# Fitting a nanobody to a surface of helices and loops

How do you grip a protein surface where oily side chains lie right beside charged ones? Covering a leucine or a phenylalanine generally pays, but a polar group that loses its water needs a new partner. That is the problem at this site on calcium-dependent protein kinase 24-like from Branchiostoma, and our sequence may be just one domain of that protein. Every structure and outcome here is predicted, and none is measured.

The target: MASSTDELEQECEKILSDKELFNDYVARMNHWMRLNNGRVIDLFRKFDTNGDSVVSYQEFKEGMQRLGAPCSLAELHLLAKLLDTDNSRTIDYMEFSKGLRYMRKI

The starting nanobody: QVQLQESGGGLVQAGGSLRLSCTTSGLTLSAYTVSWFRQAPGEEREFVGAILGGPGVTDYADSVKGRFTISRDNAKNTFYLQMNSLKTEDTAVYYCAAIGGIFRTDPEDYNYWGQGTQVTVSS

Computed backbone of the complex, before any changes:
Amino acid sequence: MASSTDELEQECEKILSDKELFNDYVARMNHWMRLNNGRVIDLFRKFDTNGDSVVSYQEFKEGMQRLGAPCSLAELHLLAKLLDTDNSRTIDYMEFSKGLRYMRKI
Amino acid sequence: QVQLQESGGGLVQAGGSLRLSCTTSGLTLSAYTVSWFRQAPGEEREFVGAILGGPGVTDYADSVKGRFTISRDNAKNTFYLQMNSLKTEDTAVYYCAAIGGIFRTDPEDYNYWGQGTQVTVSS
Repeated sequence: MASSTDELEQECEKILSDKELFNDYVARMNHWMRLNNGRVIDLFRKFDTNGDSVVSYQEFKEGMQRLGAPCSLAELHLLAKLLDTDNSRTIDYMEFSKGLRYMRKI
Repeated sequence: QVQLQESGGGLVQAGGSLRLSCTTSGLTLSAYTVSWFRQAPGEEREFVGAILGGPGVTDYADSVKGRFTISRDNAKNTFYLQMNSLKTEDTAVYYCAAIGGIFRTDPEDYNYWGQGTQVTVSS
């Protein structure tokens, strides 16, 4: 496989430890999300048909890739980690919507 | 097991300075935030400021901007709240708290809390 979970975690640590990489990542993500917010919300609606669905990190990354997010797999993994406040390794709508609001304040 | 422990509280004159510490253990998350909150008697817990652990990005409540600074000593697993130009309205119990991921201003979102340290600013 091109990337394992350990490789993704190492790449996430690299971004988190380098302020320029982190700032560039945040700027790109915020710019794209501003233009695509409705499509991302629709993605979560597909997973939440009964109001109690959650999205795994893998499903989140694959969905964002299909939407054309301008991010590496590691950068998408990092986004999932930044949104996952209880470290459940899943993301629900509340975590997603709250996290995006605070991401934009960076 | 994540544990947070505040120290450095005390009595200080208005216009003075005080440095609070938050010593952490068990924070194994690669993306996490440490935040400071405060609570005066009869009031709700109020956000003071936050730092995202890795890159060191900070945010502050408007009431403390320019007077308070959050920093981290990576070697000691300790976060600091430097409080300058203290006012009597800064009197409160100060808490440090931690959450995975990006910082929040709502105390109900935080999973880990210290026990608090009293800061009293006299005129």

Numbering runs sequentially along each chain, not by an antibody scheme. Each round makes replacements in the binder's best design so far, the incumbent, and is judged against it.

## CDR3 and the patch around the target's Phe22

We begin in CDR3, changing phenylalanine 103 to leucine and asparagine 111 to phenylalanine. Predicted binding is greatly reduced. Phe103 only grazes the target's Tyr102 and Ile106, while Asn111 hydrogen-bonds to the backbone of its Thr85. A phenyl ring cannot supply that bond, which may contribute, but the variant has no reliable pose to inspect.

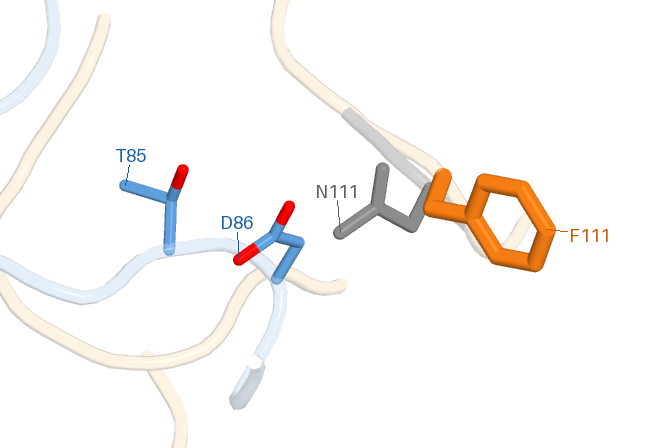
Asparagine 111 (gray) to phenylalanine (orange), laid onto the incumbent's pose, with the target's Thr85 and Asp86 in blue. Here and below, any dashes link polar atoms that lie close in one sampled model; the text follows the consensus of the predictions, so the two can differ.

Round two takes proline 55 to leucine in CDR2, with isoleucine 99 to proline and glycine 101 to arginine in CDR3. The set is computed to be highly unfavorable. Pro55 rests against the target's Leu16 and Phe22, and Ile99 against its Thr85. Disturbing both, while adding bulk and charge at 101, could explain why no clear complex emerges.

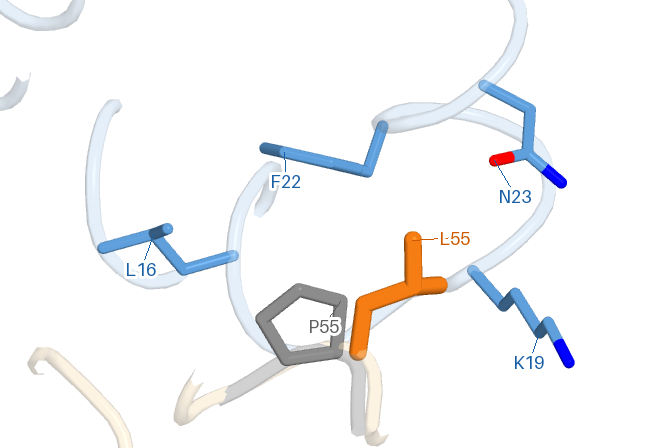
Proline 55 to leucine, overlaid on the incumbent's pose near the target's Leu16, Lys19, Phe22 and Asn23.

Next come valine 57 to threonine in CDR2 and glycine 101 to phenylalanine. Predicted binding is sharply reduced, and the placement is uncertain. Threonine puts a hydroxyl where Val57 meets the target's Phe22. Gly101 skims the target's Lys81 and Leu82 and may have no room for a ring, though either replacement could be responsible.

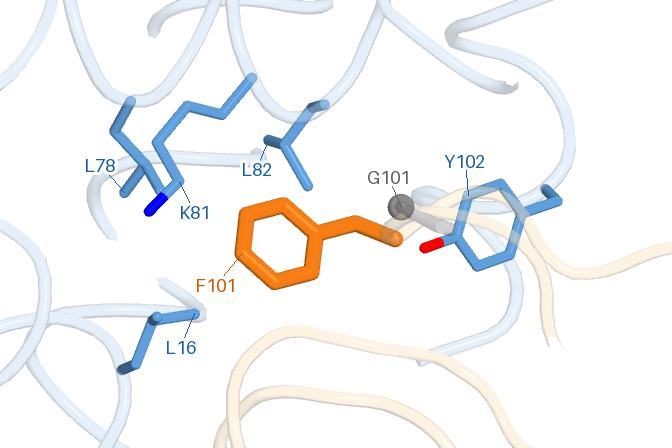
Glycine 101 to phenylalanine, with the target's Leu16, Leu78, Lys81, Leu82 and Tyr102.

Round four combines serine 30 to tyrosine in CDR1 with phenylalanine 103 to leucine and arginine 104 to tryptophan in CDR3. This is computed to be strongly unfavorable. In the incumbent, Ser30 hydrogen-bonds to the target's Lys81, and Arg104 lies along its Tyr102 while bonding to its Lys98 backbone. Rigid rings may not reproduce that geometry, although we have no trustworthy pose to check.

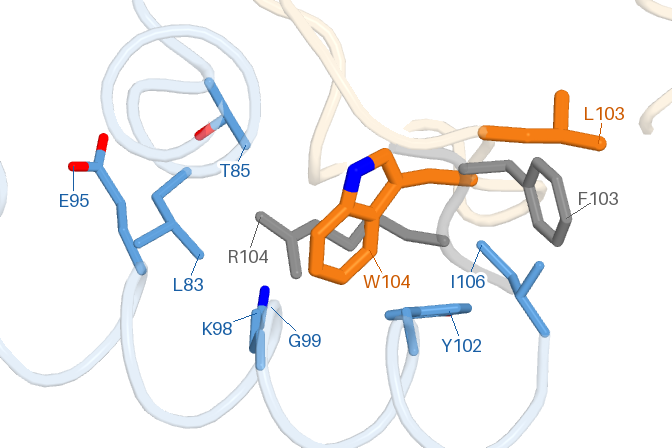
Arginine 104 to tryptophan and phenylalanine 103 to leucine, near the target's Lys98, Tyr102 and Ile106.

Now take leucine 52 to valine and valine 57 to glutamate in CDR2, plus isoleucine 99 to threonine and phenylalanine 103 to alanine. Predicted binding is reduced by a wide margin, with no settled pose. Leu52 and Val57 both cover the target's Phe22. Every replacement here removes nonpolar surface or adds polarity, and a carboxylate is probably a poor neighbor for that ring.

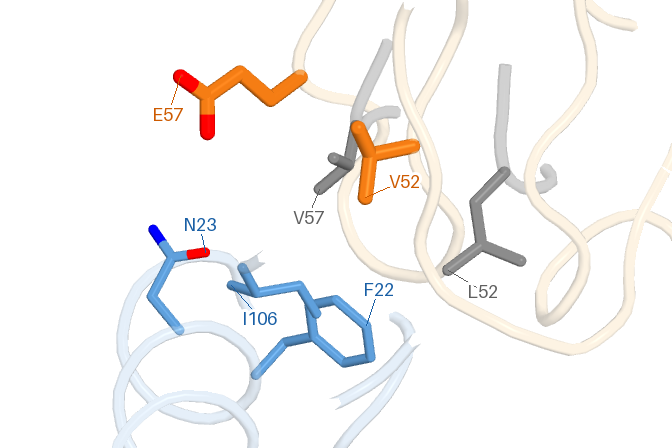
Valine 57 to glutamate and leucine 52 to valine, with the target's Phe22, Asn23 and Ile106.

## CDR1 and the target's Thr85 loop

Round six changes serine 30 to leucine and alanine 31 to valine in CDR1, leucine 52 to isoleucine in CDR2, and aspartate 106 to leucine in CDR3. Predicted binding is reduced. Leucine cannot keep Ser30's hydrogen bond to the target's Lys81, and the added hydrophobic bulk apparently does not compensate. Without a dependable pose, we cannot divide the blame.

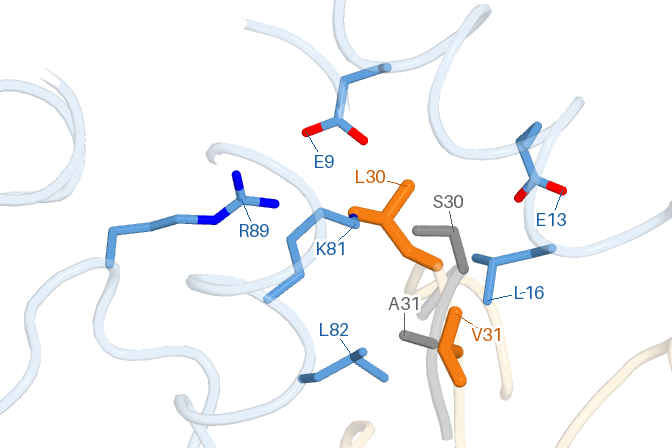
Serine 30 to leucine and alanine 31 to valine, set on the incumbent's pose beside the target's Glu13, Leu16, Lys81 and Leu82.

Within CDR3, we try isoleucine 99 to leucine, glycine 100 to leucine, phenylalanine 103 to histidine and arginine 104 to glycine. The combination is computed to be very unfavorable, and the binder cannot be placed reliably. Glycine removes the side chain that lies on the target's Tyr102, and the remodeled loop may also lose the backbone hydrogen bond between Gly100 and the target's Thr85.

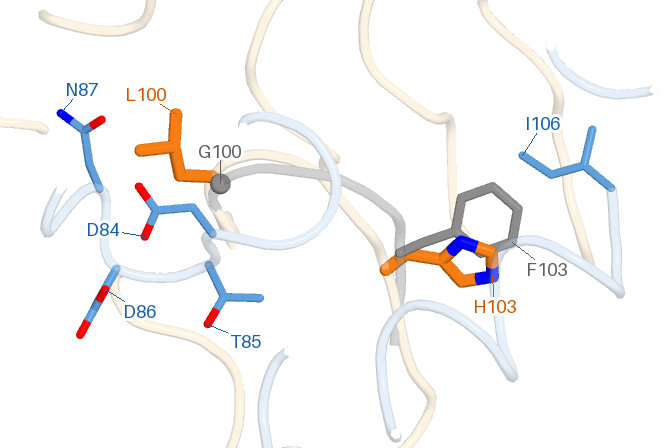
Phenylalanine 103 to histidine and glycine 100 to leucine, overlaid on the incumbent's pose with the target's Asp84, Thr85, Asn87 and Ile106.

Round eight brings leucine 29 to phenylalanine and alanine 31 to methionine in CDR1, with glycine 100 to serine. Predicted binding is improved, and all three pass into a new incumbent. Where Ala31 merely brushes the target's Leu16 and Leu82, Met31 settles against both and against its Lys81. That fuller packing plausibly outweighs the losses: position 29 leaves the target's Asn87, position 100 gives up its backbone bond to Thr85, and Ser30 loses its bond to Lys81.

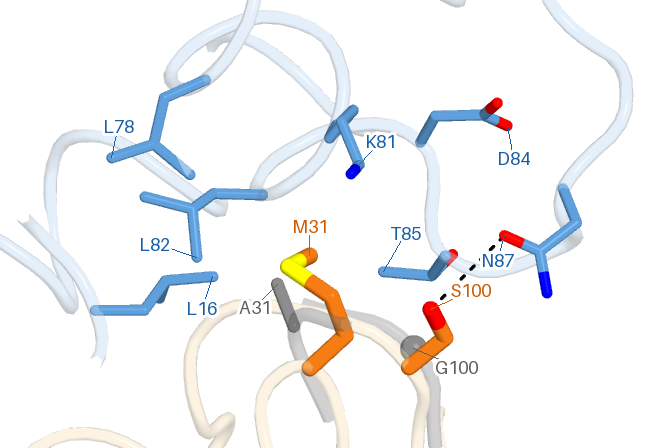
Alanine 31 to methionine and glycine 100 to serine, with the target's Leu16, Lys81, Leu82, Asp84 and Thr85.

## Between the target's Lys105 and Leu16

Next we change aspartate 59 to arginine in CDR2 and asparagine 111 to glutamine. Predicted binding is greatly reduced, leaving no convincing pose. Asp59 forms a salt bridge with the target's Lys105 in the starting design, so charge repulsion is a tempting explanation. In this incumbent, however, they hardly meet and Asn111 has no steady partner, so the contacts explain little.

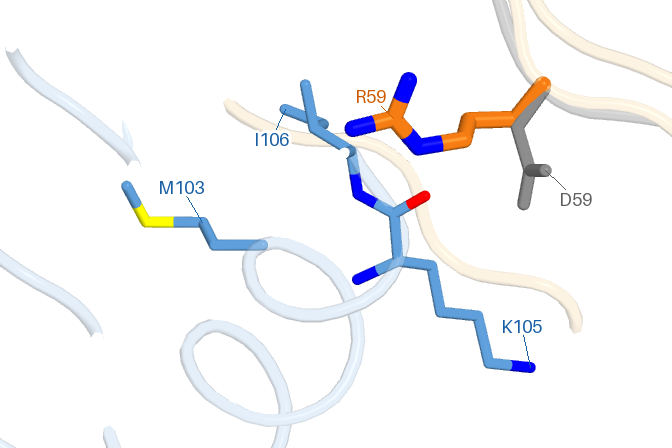
Aspartate 59 to arginine, laid onto the incumbent's pose near the target's Met103, Lys105 and Ile106.

Round ten pairs methionine 31 to isoleucine with aspartate 59 to arginine. The pair is computed to be highly unfavorable, again without a clear pose. A branched side chain might fit differently against the target's Leu16, Lys81 and Leu82. Still, the arginine is common to this round and the previous one, which makes it a suspect in this background.

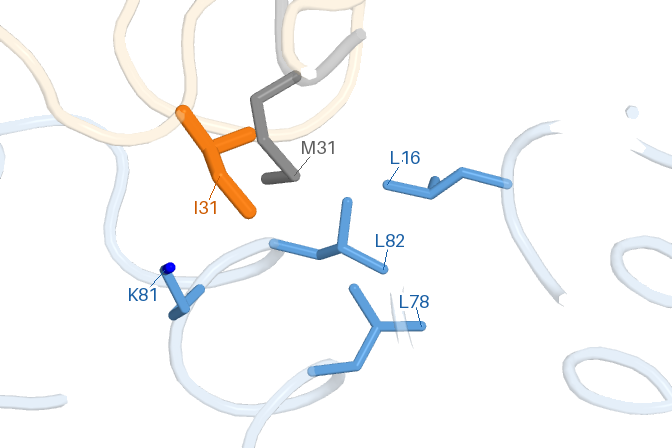
Methionine 31 to isoleucine, with the target's Leu16, Leu78, Lys81 and Leu82.

Then comes methionine 31 to tryptophan, along with serine 100 to asparagine, glycine 101 to isoleucine and threonine 105 to valine in CDR3. Predicted binding is steeply reduced. Thr105 both touches and hydrogen-bonds to the target's Tyr102, and valine keeps its shape but lacks its hydroxyl. Crowding at 31 or 101 is also possible, but the pose is too uncertain to tell.

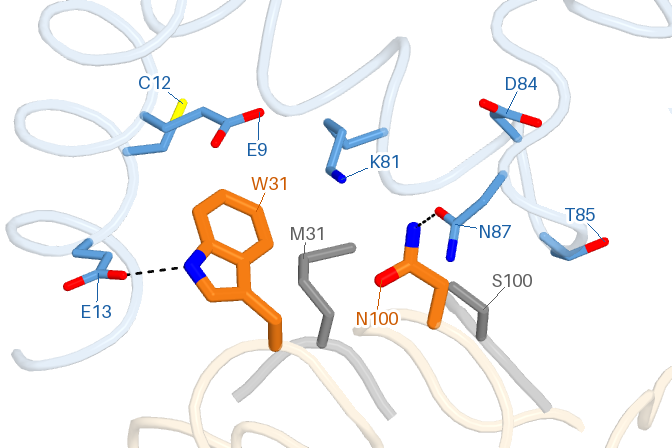
Methionine 31 to tryptophan and serine 100 to asparagine, near the target's Glu13, Lys81, Asp84, Thr85 and Asn87.

Round twelve takes proline 55 to phenylalanine, isoleucine 99 to tyrosine, phenylalanine 103 to tryptophan and arginine 104 to lysine. Together they are computed to be strongly unfavorable. The original residues already lie against the target, at Leu16 and Phe22, Thr85, Ile106 and Tyr102 respectively. Larger rings may overfill these places, and no credible complex appears.

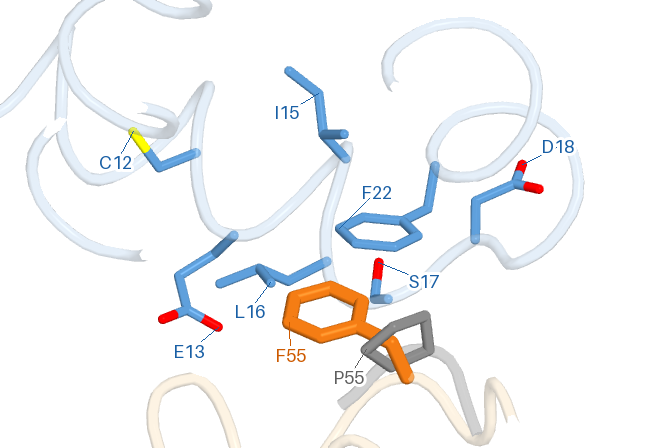
Proline 55 to phenylalanine, set on the incumbent's pose among the target's Glu13, Leu16, Ser17 and Phe22.

Now consider glycine 56 to asparagine in CDR2 with phenylalanine 103 to leucine. Predicted binding is reduced. Position 56 only grazes the target's Lys19 either way, while position 103 trades the target's Ile106 for its Tyr102. Elsewhere, the binder's Val57 comes off Lys19, and Asn111 regains its bond to the target's Thr85 backbone. That bond apparently does not repay the altered packing.

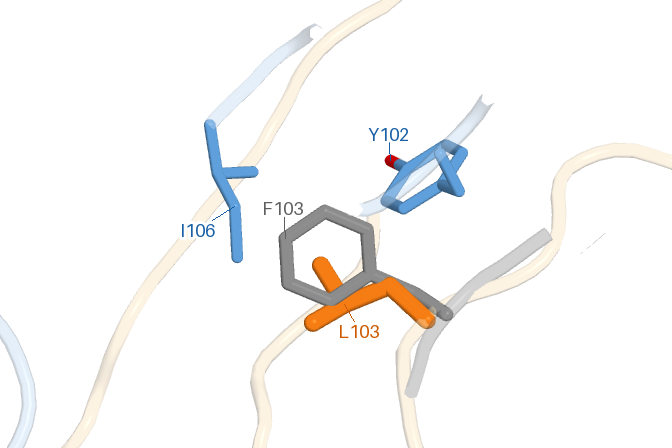
Phenylalanine 103 to leucine, with the target's Tyr102 and Ile106.

## The target's Lys81 and its neighbors

Round fourteen joins methionine 31 to isoleucine with asparagine 111 to glutamine. This is computed to be favorable, and both are carried forward. Ile31 keeps the target's Leu16, Lys81 and Leu82, and position 111 still has no steady partner. The gain may be indirect, since the binder's Ile102 now meets the target's Gly99 and Tyr102, although Val57 loses the target's Lys19. Both replacements fare badly alongside Arg59 in rounds nine and ten, which further implicates the arginine there.

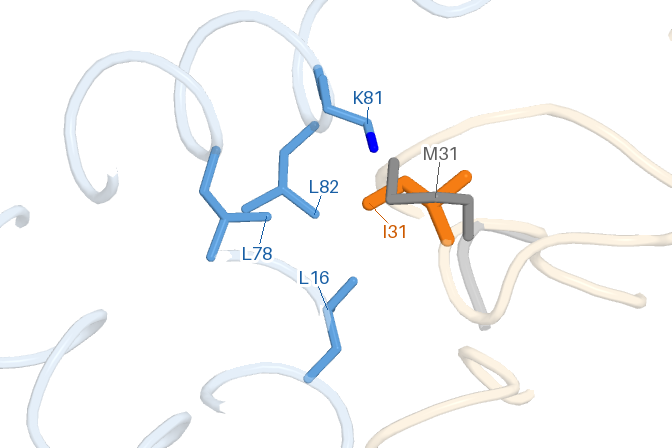
Methionine 31 to isoleucine, beside the target's Leu16, Leu78, Lys81 and Leu82.

In CDR1, we next take phenylalanine 29 to serine and isoleucine 31 to threonine. Here predicted binding is reduced. Position 29 loses a glancing touch on the target's Glu13, Thr31 keeps the same neighbors, and the binder's Leu52 even gains the target's Leu82. The contacts alone do not explain this result, but a hydroxyl may suit those leucines less well than hydrocarbon does.

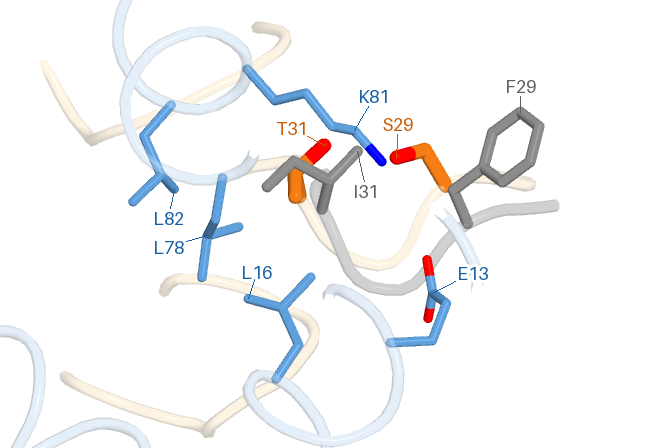
Isoleucine 31 to threonine and phenylalanine 29 to serine, with the target's Glu13, Leu16, Lys81 and Leu82.

Round sixteen changes phenylalanine 29 to leucine, glycine 53 to tryptophan in CDR2, aspartate 59 to arginine and serine 100 to histidine. Predicted binding is improved, and all four enter the incumbent. Ser100 scarcely reaches the target's Asp84 and Thr85. His100 hydrogen-bonds to the target's Asn87 and to the backbone of its Lys81 and Asp84, while lying against Lys81, Thr85 and Asn87. A flat ring that can donate and accept hydrogen bonds seems well suited to this polar loop.

Arg59 now lies along the target's Lys105 and bonds to its backbone, so simple charge repulsion cannot be the whole story of the earlier rounds. Leu29 and Trp53 make no steady contact. The binder's Arg104 gains the target's Thr85, while Val57 leaves the target's Ile106, Ile102 leaves its Gly99, and Thr105 loses a backbone hydrogen bond with its Tyr102. Histidine is an appealing explanation for the gain, but no variant isolates it.

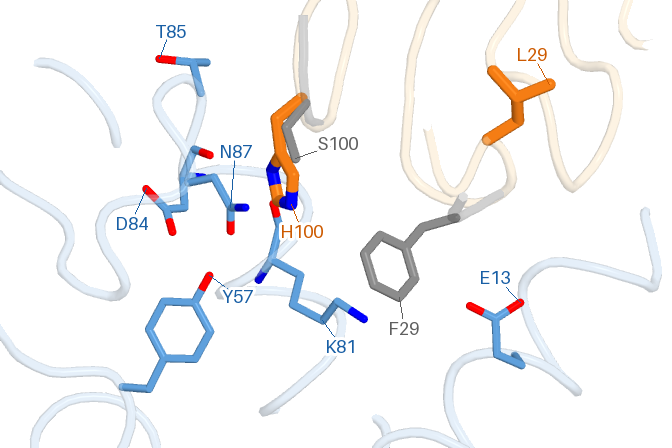
Serine 100 to histidine and phenylalanine 29 to leucine, with the target's Glu13, Lys81, Asp84, Thr85 and Asn87.

Next are glycine 54 to tyrosine in CDR2, histidine 100 to asparagine and threonine 105 to isoleucine. The set is computed to be very unfavorable, with no reliable placement. Asparagine may be too short to reproduce histidine's bonds, and isoleucine has no hydroxyl to offer the target's Tyr102. Tyrosine could also crowd the target's Leu16 and Ser17, which Gly54 just skims.

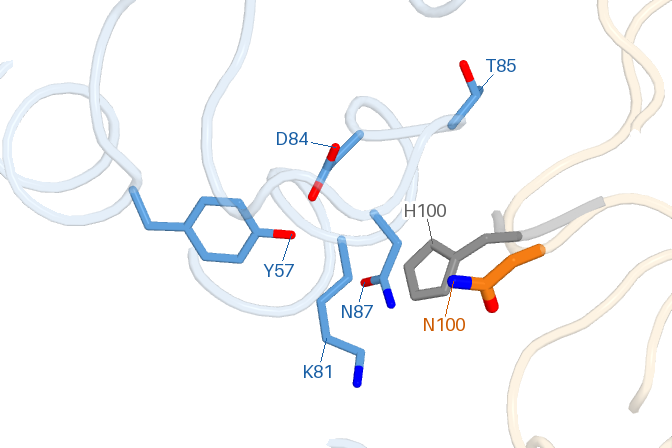
Histidine 100 to asparagine, near the target's Tyr57, Lys81, Asp84, Thr85 and Asn87.

Round eighteen takes glycine 54 to valine, proline 55 to valine and histidine 100 to glycine. Predicted binding is greatly reduced, and the pose is unresolved. Glycine removes the ring that engages the target's Thr85 loop. Yet the starting design holds a pose with Gly100, so reshaping the CDR2 turn over the target's Leu16 and Phe22 may share the blame.

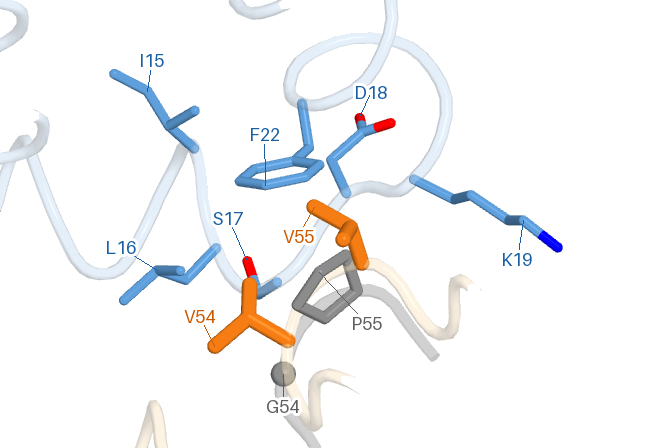
Proline 55 to valine and glycine 54 to valine, overlaid on the incumbent's pose with the target's Leu16, Ser17, Lys19 and Phe22.

## The interface as a whole

The best design comes from round sixteen. Its predicted binding is greatly improved over the start, and its interface is modeled with confidence. It carries Ile31, Trp53, Arg59, His100 and Gln111, with position 29 back at leucine.

Its sequence: QVQLQESGGGLVQAGGSLRLSCTTSGLTLSIYTVSWFRQAPGEEREFVGAILWGPGVTRYADSVKGRFTISRDNAKNTFYLQMNSLKTEDTAVYYCAAIHGIFRTDPEDYQYWGQGTQVTVSS

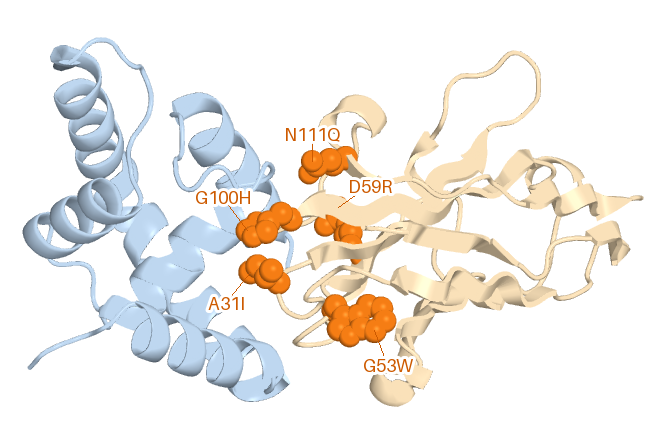
The whole final complex, with the target pale blue, the binder pale orange and side chains that differ from the start as orange spheres.

So what does this target want? The predictions favor a medium-sized hydrophobic side chain at binder position 31, against the target's Leu16, Lys81 and Leu82, with the neighboring binder Ser30 hydrogen-bonding to the target's Glu13. They favor keeping the nonpolar Leu52, Pro55 and Val57 around the target's Phe22.

In CDR3, they favor Ile99 and a polar ring, His100, at the target's Thr85 loop. Ile102, never varied here, bonds backbone to backbone with the target's Leu82 and lies against its Tyr102, Met103 and Ile106. The binder's Phe103, Arg104 and Thr105 gather around that same tyrosine, with Thr105 hydrogen-bonding to it and Arg104 reaching the target's Glu95 backbone. Arg59 can engage the target's Lys105, but its value appears to depend on the rest of the binder.

The predictions disfavor designs that add bulk at the binder's Gly54 or Gly101, put polar groups at 57, or replace Pro55, Ile99, Phe103, Arg104 or Thr105. Because every round changes several residues, these are patterns across combinations, and the contribution of any single replacement remains an inference.